# A minibinder against arsenate reductase

The target was arsenate reductase from Pseudomonadota, an enzyme that reduces arsenate to arsenite. Its binding site was a patch of loops and helices rich in lysine and arginine.

Target sequence: MITMFGIKNCDTIKKARKWLEVEGIEYQFHDYKKDGLSAEMLDSWVKDLGWEALVNKRGTTWRKLPDEVKESIDQASAIQIMIDNTSIIKRPLLIDGGERKLLGFKAEDYQNFINS

Starting binder, 93 residues: SEELLRMVLKQIEEDISVYFKDEAKELKRKGSELTPEKIEELREEGKKIEDDTFTHLIMFFEDYLTEEQIENFIKIFKKLFPAGFEQFVKDNQ

Predicted complex (target, then binder):
Amino acid sequence: MITMFGIKNCDTIKKARKWLEVEGIEYQFHDYKKDGLSAEMLDSWVKDLGWEALVNKRGTTWRKLPDEVKESIDQASAIQIMIDNTSIIKRPLLIDGGERKLLGFKAEDYQNFINS
Amino acid sequence: SEELLRMVLKQIEEDISVYFKDEAKELKRKGSELTPEKIEELREEGKKIEDDTFTHLIMFFEDYLTEEQIENFIKIFKKLFPAGFEQFVKDNQ
């Protein structure tokens, strides 16, 4: 079972969901706001991907963080930051059977992921 | 309400303005020139930031908006953000 994690009203999420639906791929959507986000979930993702891969430092959410927080960020604080500010998490995150993970949306990447 | 829709639009315009004001400050701080290569680099970064900026903003309002209203704001933002980028380029060349 494929699960897509993200934020419902994000344009990239809407595009990724449409791609899966048009391709006839069965999936579940996990909305961070509605369905929650725990430290345990993030610990699992961080082990596989690294916190630096998950945190979007190039967006408005990061830019609005206090300078001290940004300058001292580490794995522990990154997890708390992502819990408190879910829009900072790179999205979508696609997980197949709890094992394979794909960050971001490109149709080519999704096609390769589904075919493998 | 009509007042809520005006608030969301104003916030969209302010967030775009703040982003490009900060970009202009960073360009100046680094002494960077807007070469064609730098402009394209910033345009590609802007596409990623466009989505994040809107998502961050709309999360504060989405419980009070219909799905149609949210989709309309997505369309508005996708027009206004690139226009803001082009003005930023003009102002800093």

The binder's second helix lay across target Ile7, Cys10, Arg91 and the stretch from Arg58 to Thr61. Helix 1 reached target Arg63, and helix 3 met target Asn9, Asp11 and Lys14. All structures and outcomes here were computed from models of the interface, not measured. Each mutant was built on the incumbent, the best design up to that point, and compared with it.

## Helix 2 and its neighbors

D51Q+E86A was strongly disfavored by the calculation. Binder Asp51 had hydrogen-bonded to target Thr12 and the backbone of Asp11 and Thr12, whereas binder Glu86 had no steady contact. The mutant could not be placed reliably. A short carboxylate suits backbone amides, so I suspected the loss of Asp51, though neither mutation was tested alone.

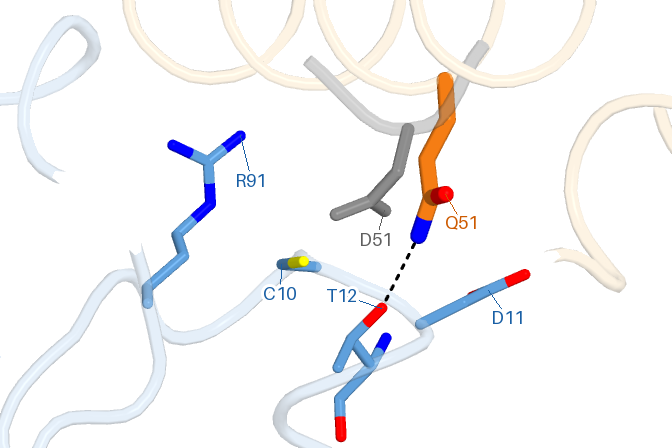
D51Q, with the old side chain gray, the new one orange, and target Cys10, Asp11, Thr12 and Arg91 blue. Dashes in these pictures mark polar contacts in a single prediction; only those that persist from model to model count as bonds in the text.

With E62D, predicted affinity fell. Binder Glu62 had made a hydrogen bond to target Asn9 and a salt bridge to Lys33, and the mutant's position became uncertain. Aspartate keeps the charge but is one carbon shorter, so reach probably mattered.

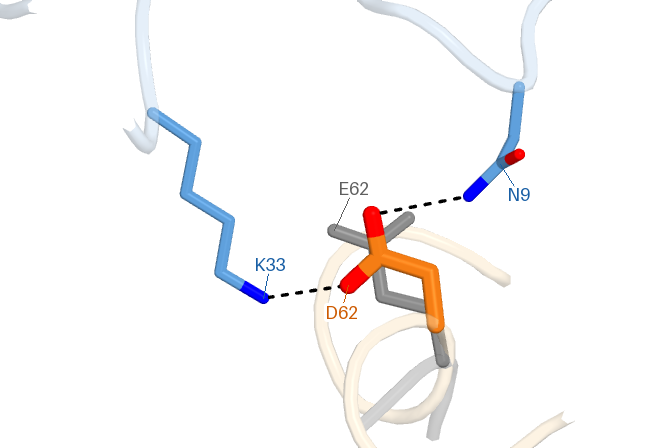
E62D beside target Asn9 and Lys33.

E45W+H56D was predicted to be harmful. Binder Glu45 had paired with target Arg58, while binder His56 had hydrogen-bonded to target Thr61 and Ser87. With both replaced and no dependable model of the complex, the blame could not be divided.

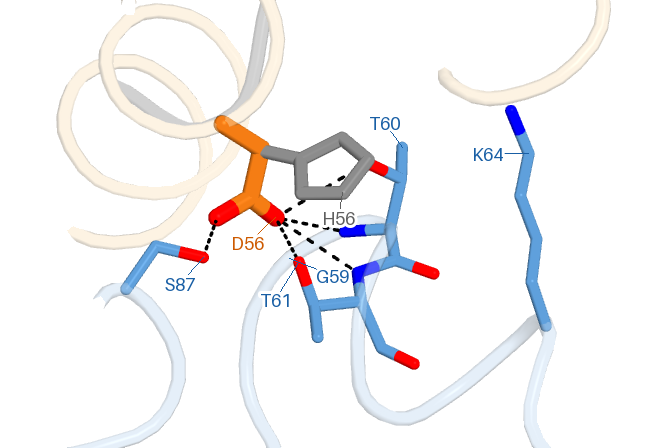
H56D among target Gly59, Thr60, Thr61, Lys64 and Ser87.

T55S+I74K raised predicted affinity and became the incumbent. Binder Thr55 had rested against target Ile7, Cys10 and Arg91; the smaller serine kept Cys10 and hydrogen-bonded to the Asn9 backbone. On helix 3, binder Lys74 replaced isoleucine's packing with a salt bridge to target Asp11, despite the like charge of Lys14 nearby. Either new polar interaction might have outweighed the hydrogen bonds lost at binder Asp51 and Asp52.

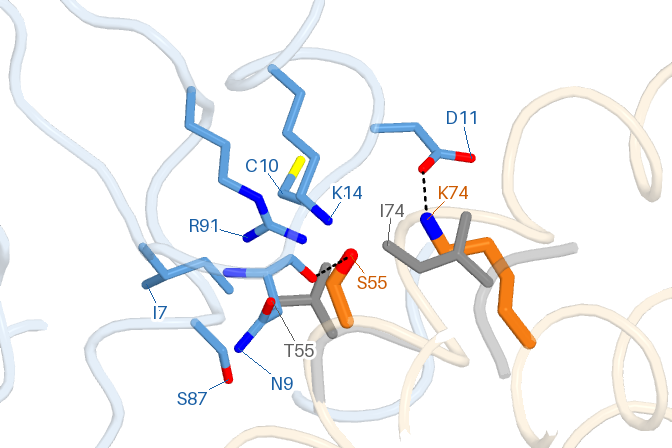
T55S+I74K with target Ile7, Asn9, Cys10, Asp11, Lys14 and Arg91.

## Around target Arg91, Arg58 and Ile7

For E23K+D52N, predicted affinity fell steeply. Binder Glu23 had formed a salt bridge with target Arg63, and binder Asp52 had engaged target Arg91 and Asn56. Reversing one charge and removing the other presumably cost attraction to this basic surface, and no convincing complex emerged.

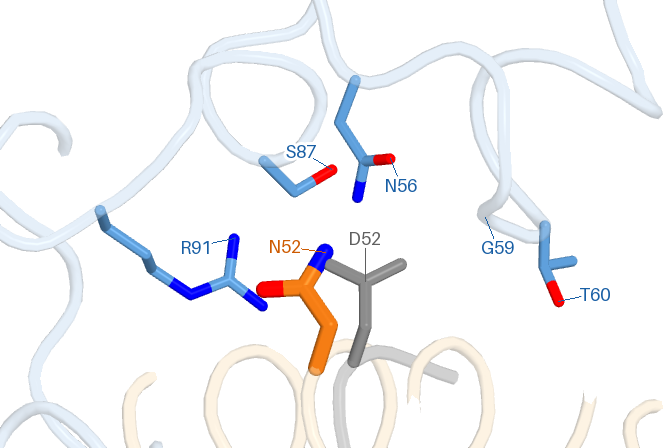
D52N laid onto the earlier pose, near target Asn56, Gly59, Thr60 and Arg91.

K48H+M59Y was disfavored. Binder Lys48 had only grazed target Arg58, and histidine made no steady contact. Binder Met59 had lain against target Ile7 and Ser87; tyrosine kept Ile7, traded Ser87 for packing against Lys33, and added hydrogen bonds to Thr86 and the Lys33 backbone. These contacts did not readily explain the decline.

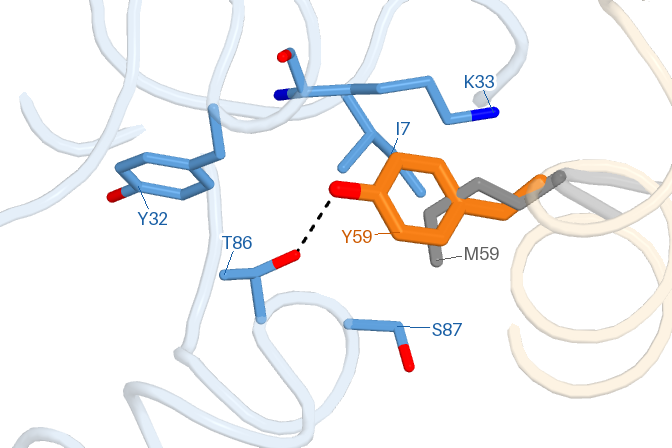
M59Y with target Ile7, Tyr32, Lys33, Thr86 and Ser87.

The calculation weighed heavily against D52R+I58K. Binder Ile58 had merely brushed target Asn9, but arginine at binder position 52 put a positive charge where an acid had paired with target Arg91. Repulsion was a plausible cause, although the modelled arrangement was too uncertain to show it.

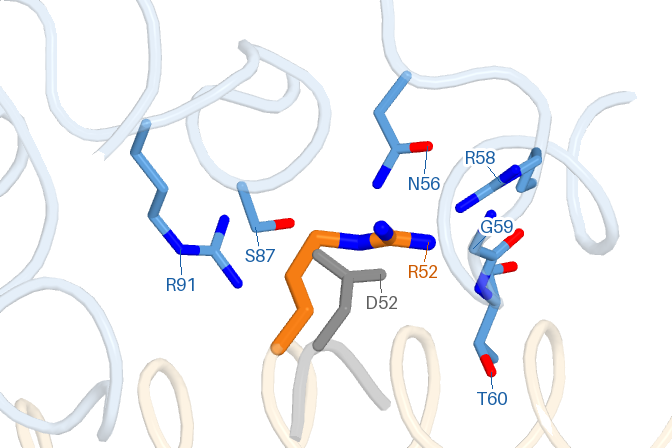
D52R laid onto the earlier pose, near target Asn56, Arg58 and Arg91.

D52Y alone was predicted to be very harmful. The carboxylate that had met target Asn56 and Arg91 gave way to a bulky neutral ring, and the binder no longer had a clear placement. This tied a large loss directly to binder position 52.

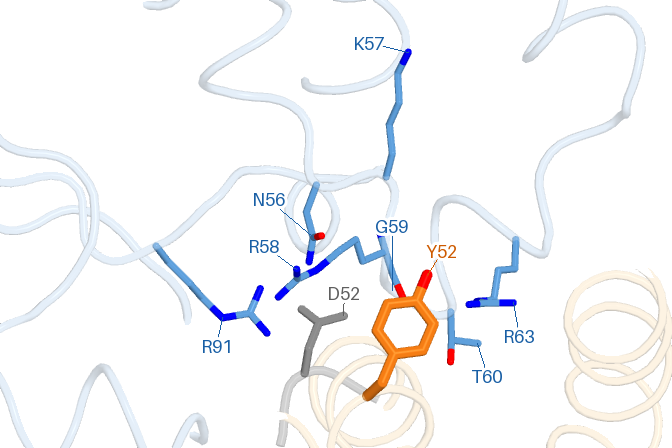
D52Y laid onto the earlier pose, among target Asn56, Arg58, Gly59, Thr60 and Arg91.

I58S+M59D sharply lowered predicted affinity. Two nonpolar binder side chains became polar, leaving no trustworthy complex. Aspartate would be a poor substitute for methionine against target Ile7, though losing binder Ile58 may also have counted.

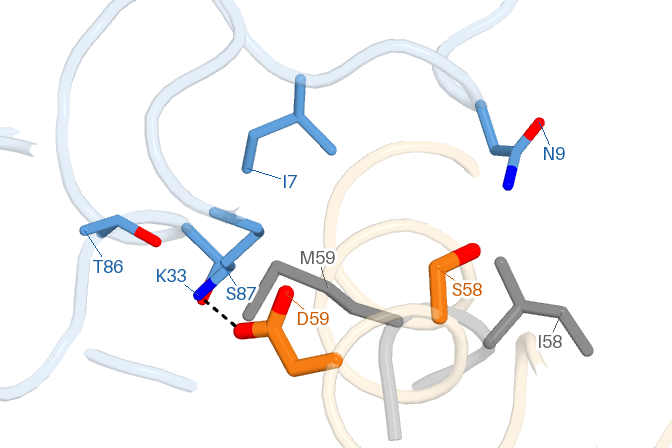
I58S+M59D with target Ile7, Asn9, Lys33, Thr86 and Ser87.

K21N+K48F was strongly disfavored as well. Binder Lys21 had no steady partner and Lys48 only skimmed target Arg58, so the old contacts did not explain why this mutant could not be positioned with confidence.

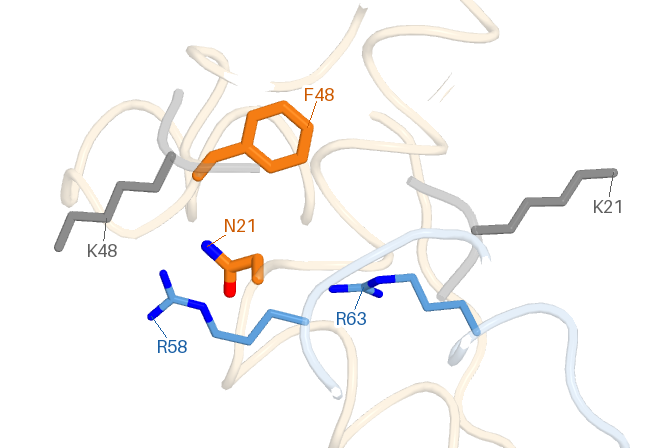
K21N+K48F laid onto the earlier pose, with target Arg58 and Arg63.

## The Thr60 region and the Ile7 patch

With H56E, predicted affinity rose, and the mutation was carried forward. Binder His56 had hydrogen-bonded to target Thr61 and Ser87. Glutamate kept a bond to Thr61, added bonds to the backbone of Thr60 and Thr61, and formed a salt bridge with Arg91. The likely advantage was that one carboxylate could satisfy both backbone amides and a positive charge. Binder Ser55 meanwhile switched its hydrogen bond from target Asn9 to Arg91.

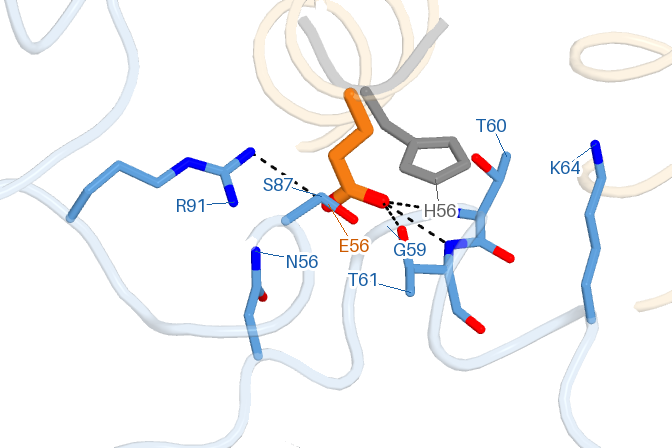
H56E among target Gly59, Thr60, Thr61, Ser87 and Arg91.

D15M was predicted to be harmful. On helix 1, binder Asp15 had touched target Thr60 and formed a salt bridge with Lys64. Methionine preserved only the Thr60 contact, suggesting that the charge pair was worth keeping.

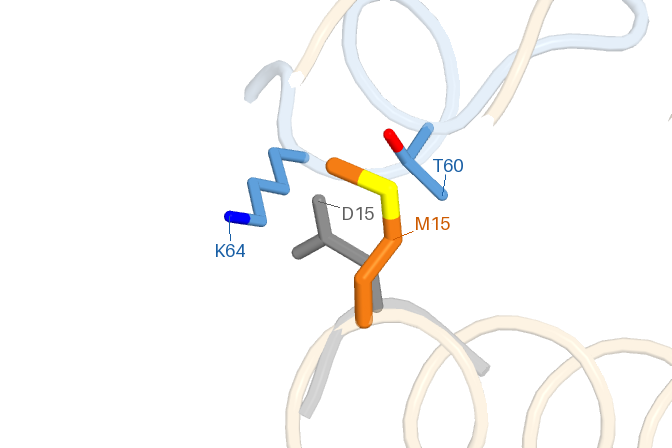
D15M beside target Thr60 and Lys64.

Y19V+M59F was strongly favored and became the incumbent. Binder Val19 still lay against target Arg63, and binder Phe59 kept methionine's partners, target Ile7, Lys33 and Ser87. New packing appeared elsewhere: binder Val18 met target Thr60 and Lys64, and binder Asp52 met target Arg58. The ring may have filled its patch better, or the smaller valine may have let helix 1 settle closer; the two effects were not separated.

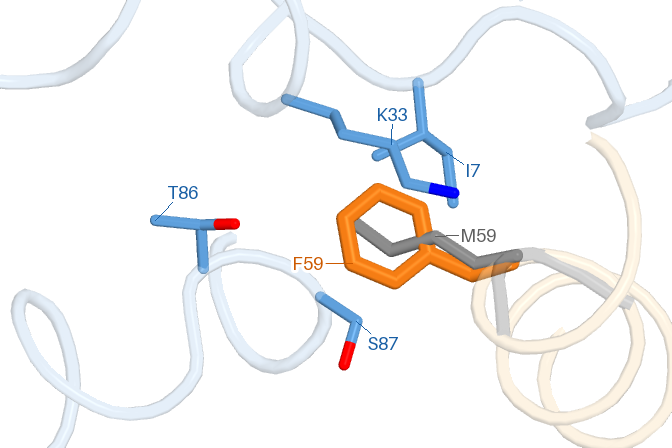
M59F against target Ile7, Lys33, Thr86 and Ser87.

## The Asn9 and Arg58 loops and their surroundings

T53E+I58L brought a large fall in predicted affinity. Binder Thr53 had lightly touched target Arg58, Gly59 and Thr60, as binder Ile58 had target Asn9. A longer glutamate might have crowded the Arg58 loop, but without a reliable structure that remained a guess.

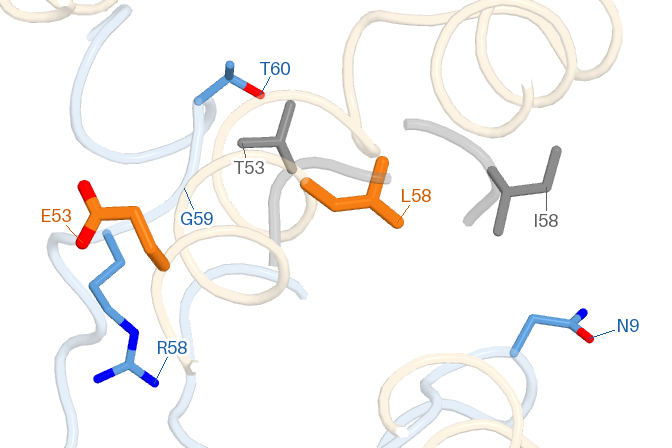
T53E+I58L laid onto the earlier pose, with target Asn9, Arg58, Gly59 and Thr60.

I70V was predicted to be harmless, but offered no gain and was not kept. Valine rested against target Asn9 as isoleucine had, so the extra carbon seemed dispensable.

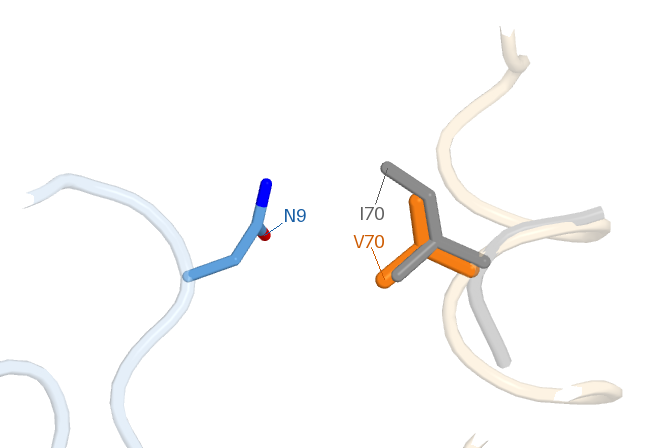
I70V beside target Asn9.

S17K+F54W left predicted affinity about level, and the incumbent stayed. Binder position 17 had no steady contact before or after, and the new tryptophan only just reached target Asn9. Binder Val18 lost its packing against target Thr60, and binder Glu71 its salt bridge to target Lys14, at no evident net cost.

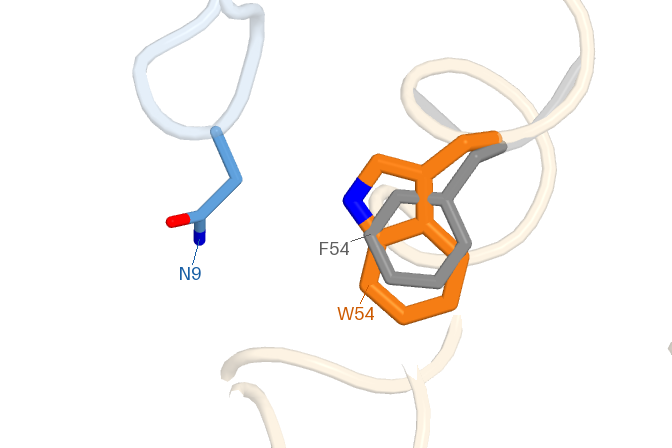
F54W near target Asn9.

E33G+E45D was heavily disfavored. Binder Glu33 had sat in a loop without steady target contact, and binder Glu45 by now scarcely reached target Arg58. The contacts did not account for the mutant's uncertain placement, though both substitutions could have unsettled the binder's own fold.

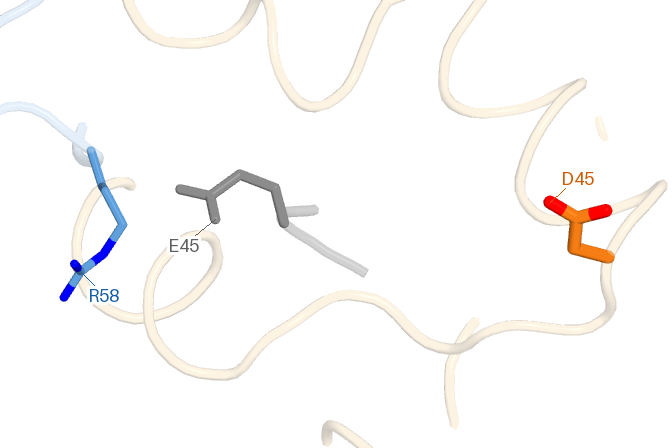
E45D laid onto the earlier pose, near target Arg58.

E56D+D63N made little difference to predicted affinity and was not retained. Binder Asp56 kept glutamate's bonds to target Thr60, Thr61 and Arg91, while binder Asn63 gave up a salt bridge to target Lys33. Either acid therefore seemed workable at position 56, hinting that the earlier E45W+H56D loss reflected the tryptophan or the different background.

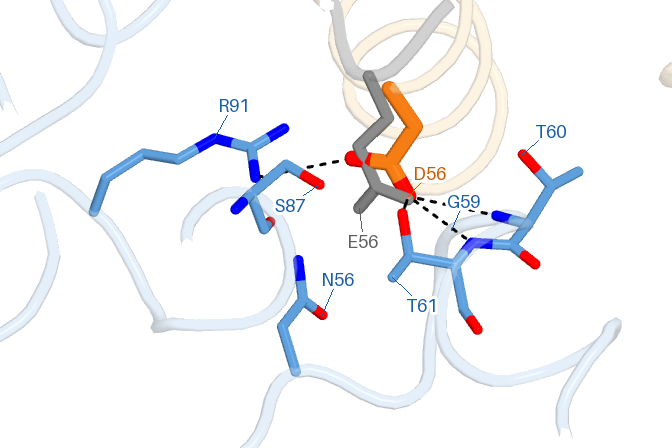
E56D among target Gly59, Thr60, Thr61, Ser87 and Arg91.

## The whole interface

The best design carried Y19V+T55S+H56E+M59F+I74K. The calculation favored it far above the start and modelled its interface confidently.

Final sequence: SEELLRMVLKQIEEDISVVFKDEAKELKRKGSELTPEKIEELREEGKKIEDDTFSELIFFFEDYLTEEQIENFKKIFKKLFPAGFEQFVKDNQ

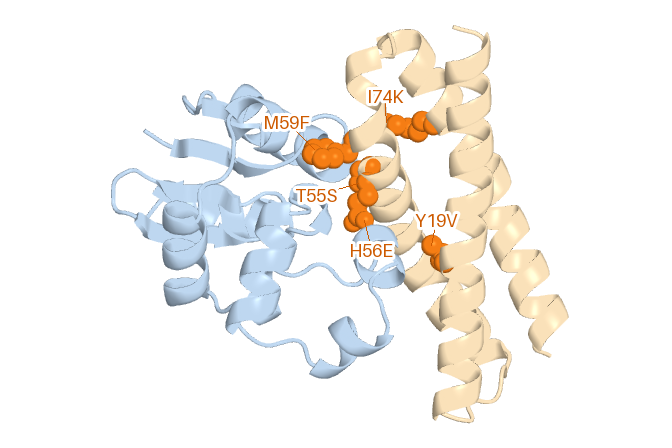
The final complex, with the target pale blue, the binder pale orange and the side chains that differ from the start as orange spheres.

The predictions favored an acidic center on binder helix 2: Asp52 facing target Asn56, Arg58 and Arg91, and a carboxylate at binder position 56 joining target Arg91 to the Thr60 and Thr61 backbone. Farther out, they preferred binder Asp15 opposite target Lys64, and the full length of binder Glu62 for target Asn9 and Lys33.

On the less direct evidence of paired mutations, they favored binder Asp51 near target Thr12, a nonpolar Phe59 against target Ile7 together with Val19 by target Arg63, and a small Ser55 by target Cys10 together with Lys74 opposite target Asp11. Binder positions 17, 54, 63 and 70 tolerated the substitutions tried. The predictions argued against replacing binder Asp52, shortening Glu62 or removing the charge of Asp15, and suggested caution with polar groups at position 59 and with changes at 45, 48, 53 and 58, however slight their contacts looked.